An arginine juts from a helix of the target, with two lysines nearby and a stretch of alanine, isoleucine and leucine alongside. The target is a DUF465 domain-containing protein from a Candidatus Woesearchaeota archaeon, and the binder is an antibody Fv. Nothing here is measured: structures and binding effects alike are a model's predictions.

Target: MSASHFLRHLAIAYNHFHPIDEHQQFAKRLLIYEKKRLKAEIITQLLSMEARCKIAAHHNNSEELSKLKSKIHALKSRIEGS

Starting binder: VH: DVQLQESGPSLVKPSQTLSLTCSVTGDSIAGQVWSWIRKFPGNRLEYMGYVYNKEVILYNPSLKSRISITRDTSKNQYYLDLNSVTTEDTATYYCANINYFYWGQGTLVTVSA VL: DIVLTQSPATLSVTPGNSVSLSCRASQSVDDELHWYQQKSHESPRLLIKYATQRDSGIPSRFSGSGSGTDFTLSINSVETEDFGMYFCQQGNRFPYTFGGGTKLEIK

The two are predicted to dock like this:
């Protein structure tokens, strides 16, 4: 279960037990926090993979470079997707 | 060669703010991710948080919003502020870099009356 | 949070023998698992990054293996300077976490 999916389930459950204004504000804060965390983590991972690529290139490690290019592509797709 | 050095008080009273500076030499702090890590008595390590820029900052939820990490690129320094400290915040504090795994030497901060 | 469980808590070994240290993650950390050595009153020293990659200047007697949830640090022919604490750390999901450590001591 992805973190975004889990937070939606929490927000739905919270709405069943609390006044509607409080439910919407609580759910919104949870979603904003998780989005910030995911964006920061993806950017941080991309920056670390750039550093890994520089090191792999310095050592002529083409296998590592190919693996990192795939990982970088997958991470960028997560930012752009959904 | 890149070097990180922590500086700040070694003794802080409960309820005060613990403020530390990490001075970085050998590279610019811009464009990389800089963090604070602490080691408690008894060998438990905790990753406190990190900063890249104003929009990319994360703090460990265990610190309950008591933490702020900021940077000053003109001085090539970044900072830790930990509010409302208790004796449980007694630890060795390290600055570190996520991308290249640089670490400072660490500074022991004791929180006591 | 991802919990890293290191075992054993203490390893007693005679110099010259080989050992393996275990780190298990409560969920996958891909290859984002790093090994540190820490001696008394020193900062952590990076040994292995990304599960298998020895850091510059680390002796070849150190090696790392594993991916996902099960990781091993191996030390061939332990030397007296190798005694101390060993920590694993995951960098896959924030908050990043450390294992509880393995103490390597002389038998």

Numbering is sequential along each chain, without an antibody scheme. Each variant is compared with the reference, the best design so far.

Heavy-chain V33, in CDR-H1, rests against target T44. What follows from V to A at position 33?

The variant is inferior by the score and cannot be placed reliably. Valine's two extra methyl groups may support the fit in this setting.

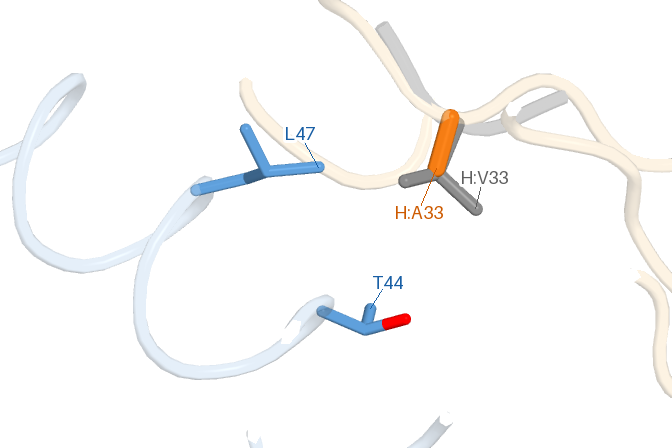
Heavy-chain V to A at position 33 near target T44 and L47, with the old side chain gray, the new one orange and target residues blue. In every panel, a dashed line is a polar contact in that particular model; the text follows the consensus of the predictions, so the two can differ.

Heavy-chain Y50, in CDR-H2, lies against target T44 and hydrogen-bonds to it and to the A40 backbone. How does Y to G at position 50 fare?

It is superior by the score and becomes the reference. Glycine makes no lasting contact, but heavy-chain V33 now meets target L47, L58 meets T44 and N99 packs against S48, while a few other contacts lapse. Removing the ring may let its neighbours settle better.

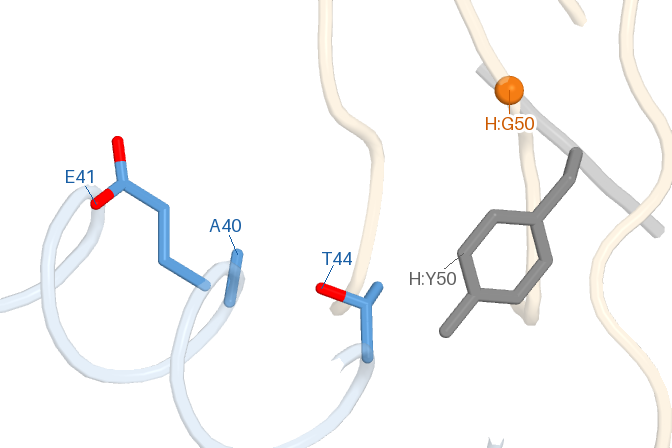
Heavy-chain Y to G at position 50, with target A40, E41 and T44.

Heavy-chain Y100, in CDR-H3, covers target A51 and I55, and light-chain framework K49 grazes I55. What about heavy-chain Y to D at position 100 with light-chain K to L at position 49?

The pair is far inferior by the score, with no dependable pose. A carboxylate probably suits this nonpolar patch poorly, though either mutation could be responsible.

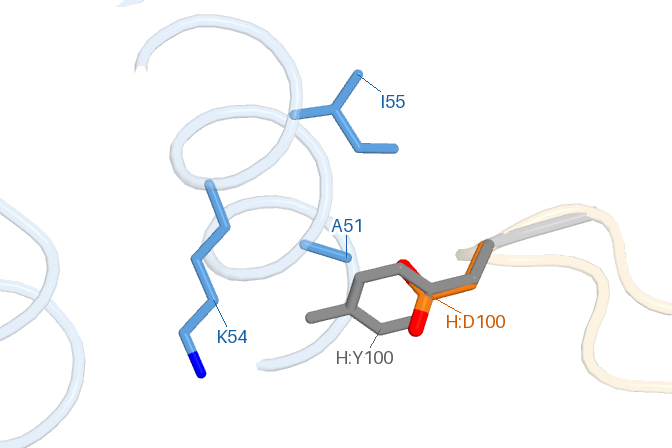
Heavy-chain Y to D at position 100, overlaid on the reference pose, with target A51, K54 and I55.

Suppose heavy-chain Y100, on that same patch, takes Y to Q, while light-chain E32, which brushes target R52 from CDR-L1, takes E to D at position 32?

By the score, this variant is inferior. Glutamine only skims A51, the aspartate has no stable partner, and nearby hydrogen bonds rearrange. Losing the ring's cover over I55 is a plausible cause.

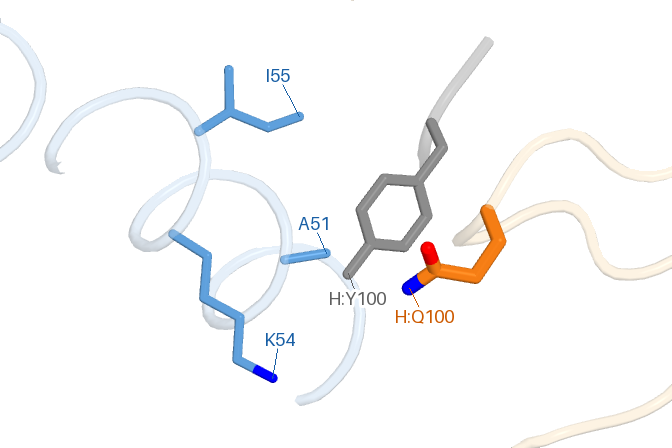
Heavy-chain Y to Q at position 100, with target A51, K54 and I55.

Heavy-chain Y52, in CDR-H2, contacts target L47, and heavy-chain N99, in CDR-H3, packs and hydrogen-bonds with S48. What do Y to K at position 52 and N to H at position 99 do?

The score is about level, so the reference stays. The pose shifts, with lysine grazing L47 and E50 and histidine lying against L47 and S48. A new salt bridge from light-chain R93 to target E41 may help offset lost packing on A40 and I43.

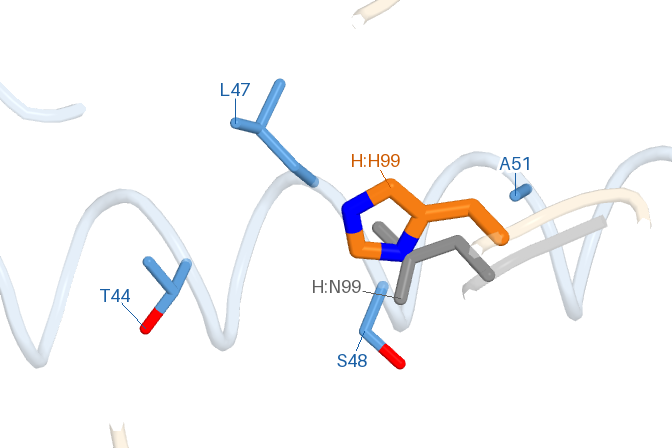
Heavy-chain N to H at position 99, with target T44, L47, S48 and A51.

Heavy-chain G31, in CDR-H1, just reaches target L47, while heavy-chain L58, in CDR-H2, sits on A40, E41 and T44. How do G to R at position 31 and L to Y at position 58 compare?

They are inferior by the score. Arginine still only brushes L47, and tyrosine keeps none of leucine's steady contacts, perhaps because its rigid ring fits the space less well.

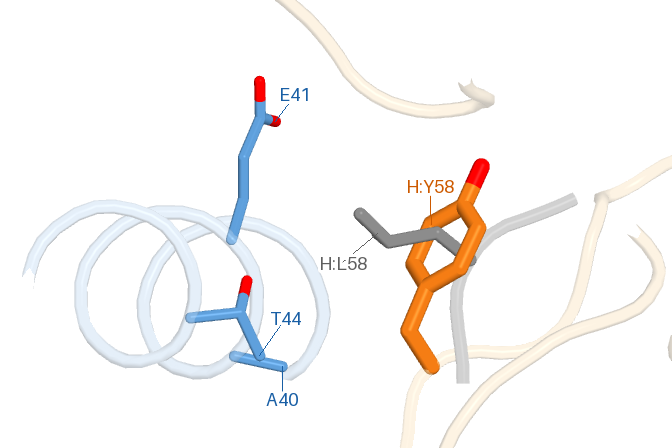
Heavy-chain L to Y at position 58, with target A40, E41 and T44.

What if heavy-chain G to R at position 31 comes instead with Y to G at position 52, changing two residues that touch target L47?

The result is inferior by the score. Neither new residue holds a contact, and heavy-chain V56 leaves target A40. Uncovering L47 may be costly, but the arginine, never tested alone, could contribute.

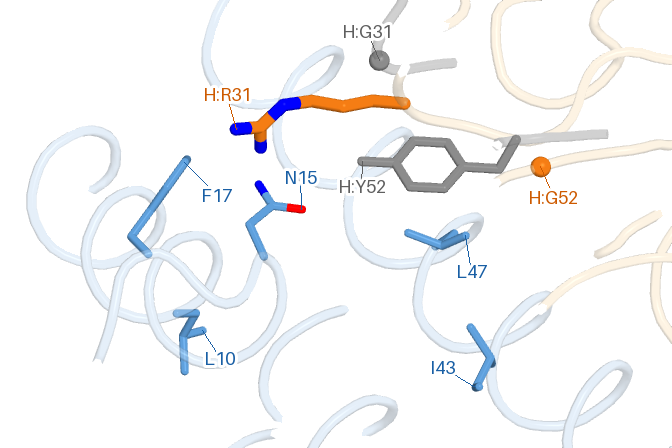
Heavy-chain G to R at position 31 and Y to G at position 52, with target L10, N15, F17, I43 and L47.

Light-chain D31, in CDR-L1, forms salt bridges with target R52, K67 and K71, and light-chain Y50, in CDR-L2, leans on R52. What comes of D to S at position 31 with Y to R at position 50?

This variant is far inferior by the score, and its placement is uncertain. Removing a negative charge and adding a positive one probably both clash with the needs of this basic cluster.

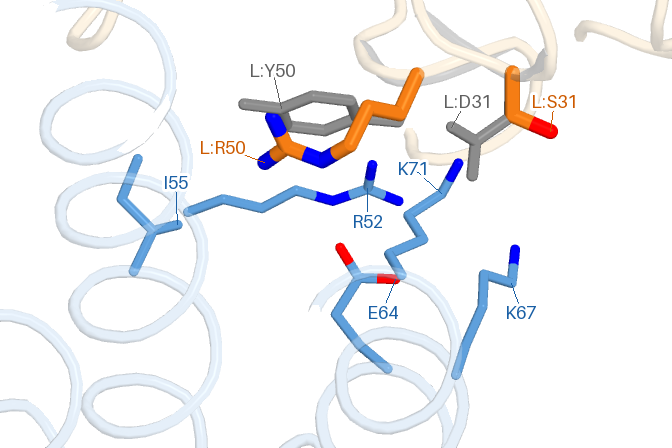
Light-chain D to S at position 31 and Y to R at position 50, overlaid on the reference pose, with target R52, I55, E64, K67 and K71.

Light-chain S56, in CDR-L2, lightly touches target H59. What happens when S to R at position 56 joins D to G at position 31, the site of those three salt bridges?

The score marks it far inferior, with no trustworthy pose. Both variants lacking an acid here fare this way, which suggests the charge matters, although each has a second mutation.

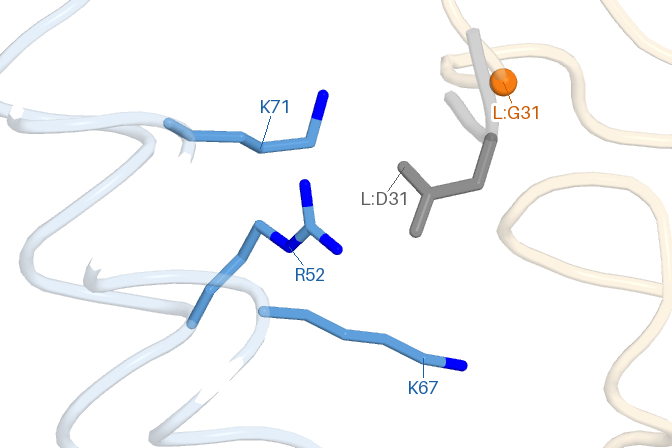
Light-chain D to G at position 31, with target R52, K67 and K71.

And light-chain D to E at position 31, facing the same three charges, with heavy-chain N to L at position 99, where asparagine hydrogen-bonds to target S48?

This combination is inferior by the score. Leucine packs against L47 and S48, while glutamate bridges R52 and K71 but misses K67. The longer acid may fit the cluster less neatly.

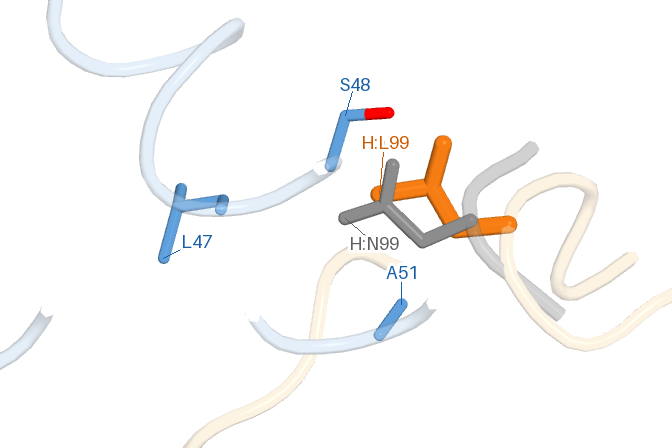
Heavy-chain N to L at position 99, with target L47, S48 and A51.

Heavy-chain V33 now contacts target L47, and N99 still bonds to S48. How does V to A at position 33 fare with N to L at position 99?

Superior by the score, this pair becomes the reference. The pose shifts: leucine covers L47 and S48, and alanine only grazes L47. Heavy-chain Y52 gains a hydrogen bond to target H5 and packing on F6, and heavy-chain F101 reaches I55. Alanine may make room for leucine, although the glycine at heavy-chain position 50 also distinguishes this from the earlier alanine variant.

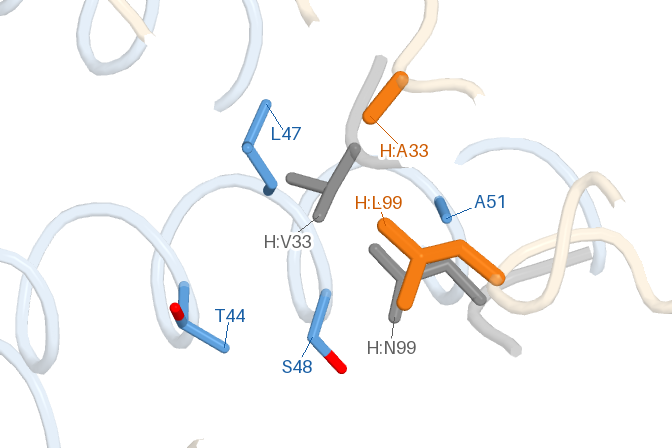
Heavy-chain V to A at position 33 and N to L at position 99, with target T44, L47, S48 and A51.

Light-chain D30, in CDR-L1, pairs with target K71, and light-chain K49 skims I55. What about D to W at position 30 with K to S at position 49?

By the score, the variant is far inferior. Neither replacement engages the target steadily. Light-chain D31 also loses K67, and heavy-chain Y52 its bond to H5. A disrupted charge network is one likely reason.

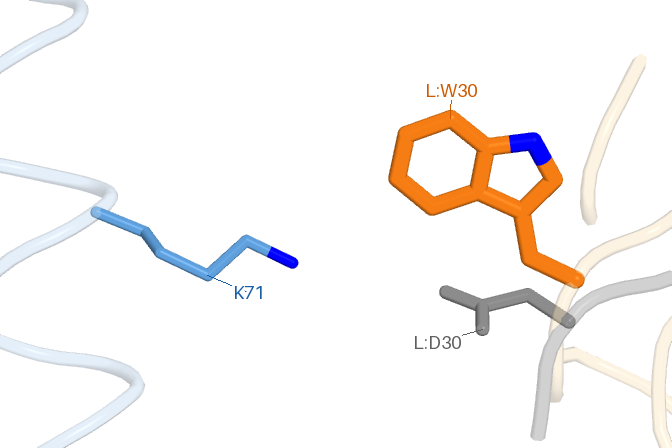
Light-chain D to W at position 30, with target K71.

In CDR-L2, light-chain Y50 lies on target R52 and Q53 hydrogen-bonds to E64. What do Y to F at position 50 and Q to E at position 53 bring?

They come out far inferior by the score. Phenylalanine keeps the R52 contact, but glutamate puts a negative charge beside E64. Repulsion seems the likelier cause, though the missing hydroxyl may count too.

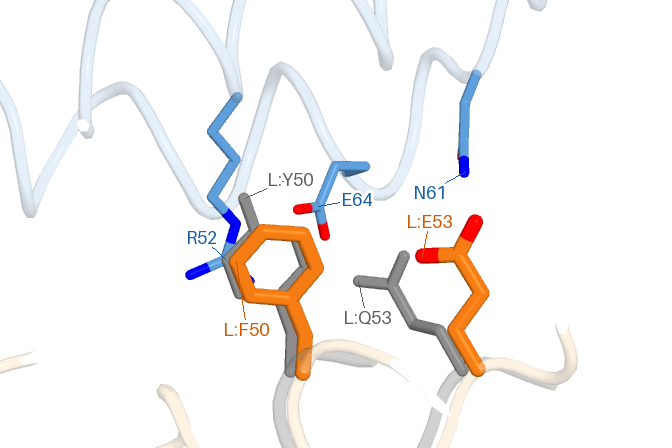
Light-chain Y to F at position 50 and Q to E at position 53, with target R52, N61 and E64.

Heavy-chain V56, in CDR-H2, contacts target I43, and light-chain F94, in CDR-L3, brushes T44. How do V to F at position 56 and F to Y at position 94 compare?

The variant is superior by the score, and both mutations carry forward. Phenylalanine spreads across A40, I43, T44 and L47, while tyrosine still only brushes T44. The broader nonpolar cover probably explains the gain, though neither mutation is tested alone.

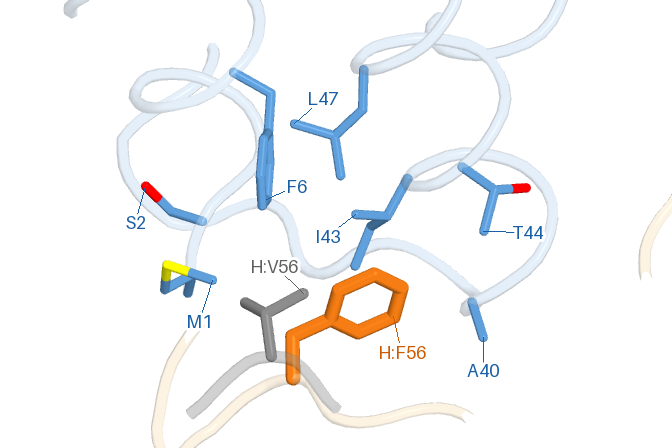
Heavy-chain V to F at position 56, with target M1, S2, F6, A40, I43, T44 and L47.

Heavy-chain Y100 now spans target A51, K54 and I55. What does Y to P at position 100 do?

This single mutation is far inferior by the score and leaves no reliable pose. Proline removes the aromatic surface and may also distort the loop.

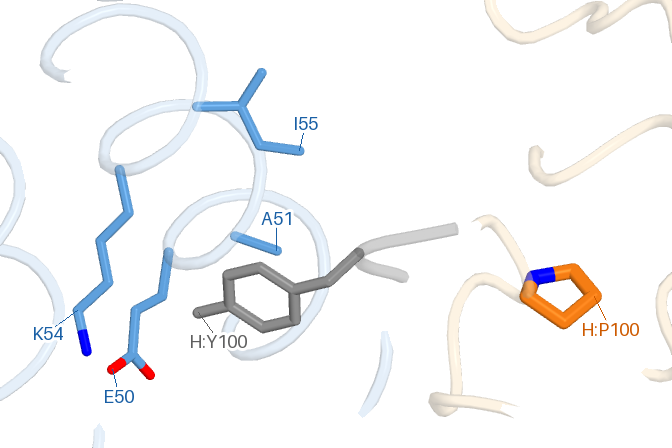
Heavy-chain Y to P at position 100, overlaid on the reference pose, with target E50, A51, K54 and I55.

The best design overall carries heavy-chain A33, G50, F56 and L99 with light-chain Y94. It is far superior to the start by the score, and its predicted interface is moderately confident.

Final binder: VH: DVQLQESGPSLVKPSQTLSLTCSVTGDSIAGQAWSWIRKFPGNRLEYMGGVYNKEFILYNPSLKSRISITRDTSKNQYYLDLNSVTTEDTATYYCANILYFYWGQGTLVTVSA VL: DIVLTQSPATLSVTPGNSVSLSCRASQSVDDELHWYQQKSHESPRLLIKYATQRDSGIPSRFSGSGSGTDFTLSINSVETEDFGMYFCQQGNRYPYTFGGGTKLEIK

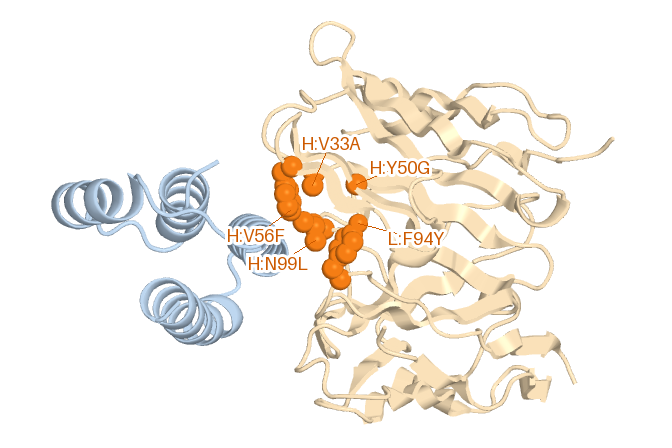
The final complex, with the target pale blue, the binder pale orange and side chains that differ from the start as orange spheres.

The predictions favor nonpolar cover along the target helix from A40 to I55. On the heavy chain, that means aromatic rings at positions 52, 56 and 100 and leucines at 58 and 99, with small residues at 33 and 50 in that company. On the light chain, they favor aspartates at 30 and 31 for target R52, K67 and K71, tyrosine at 50 against R52, and neutral glutamine at 53 for E64. They argue against replacing heavy-chain Y100, stripping acids from the basic cluster, or placing like charges beside R52 or E64.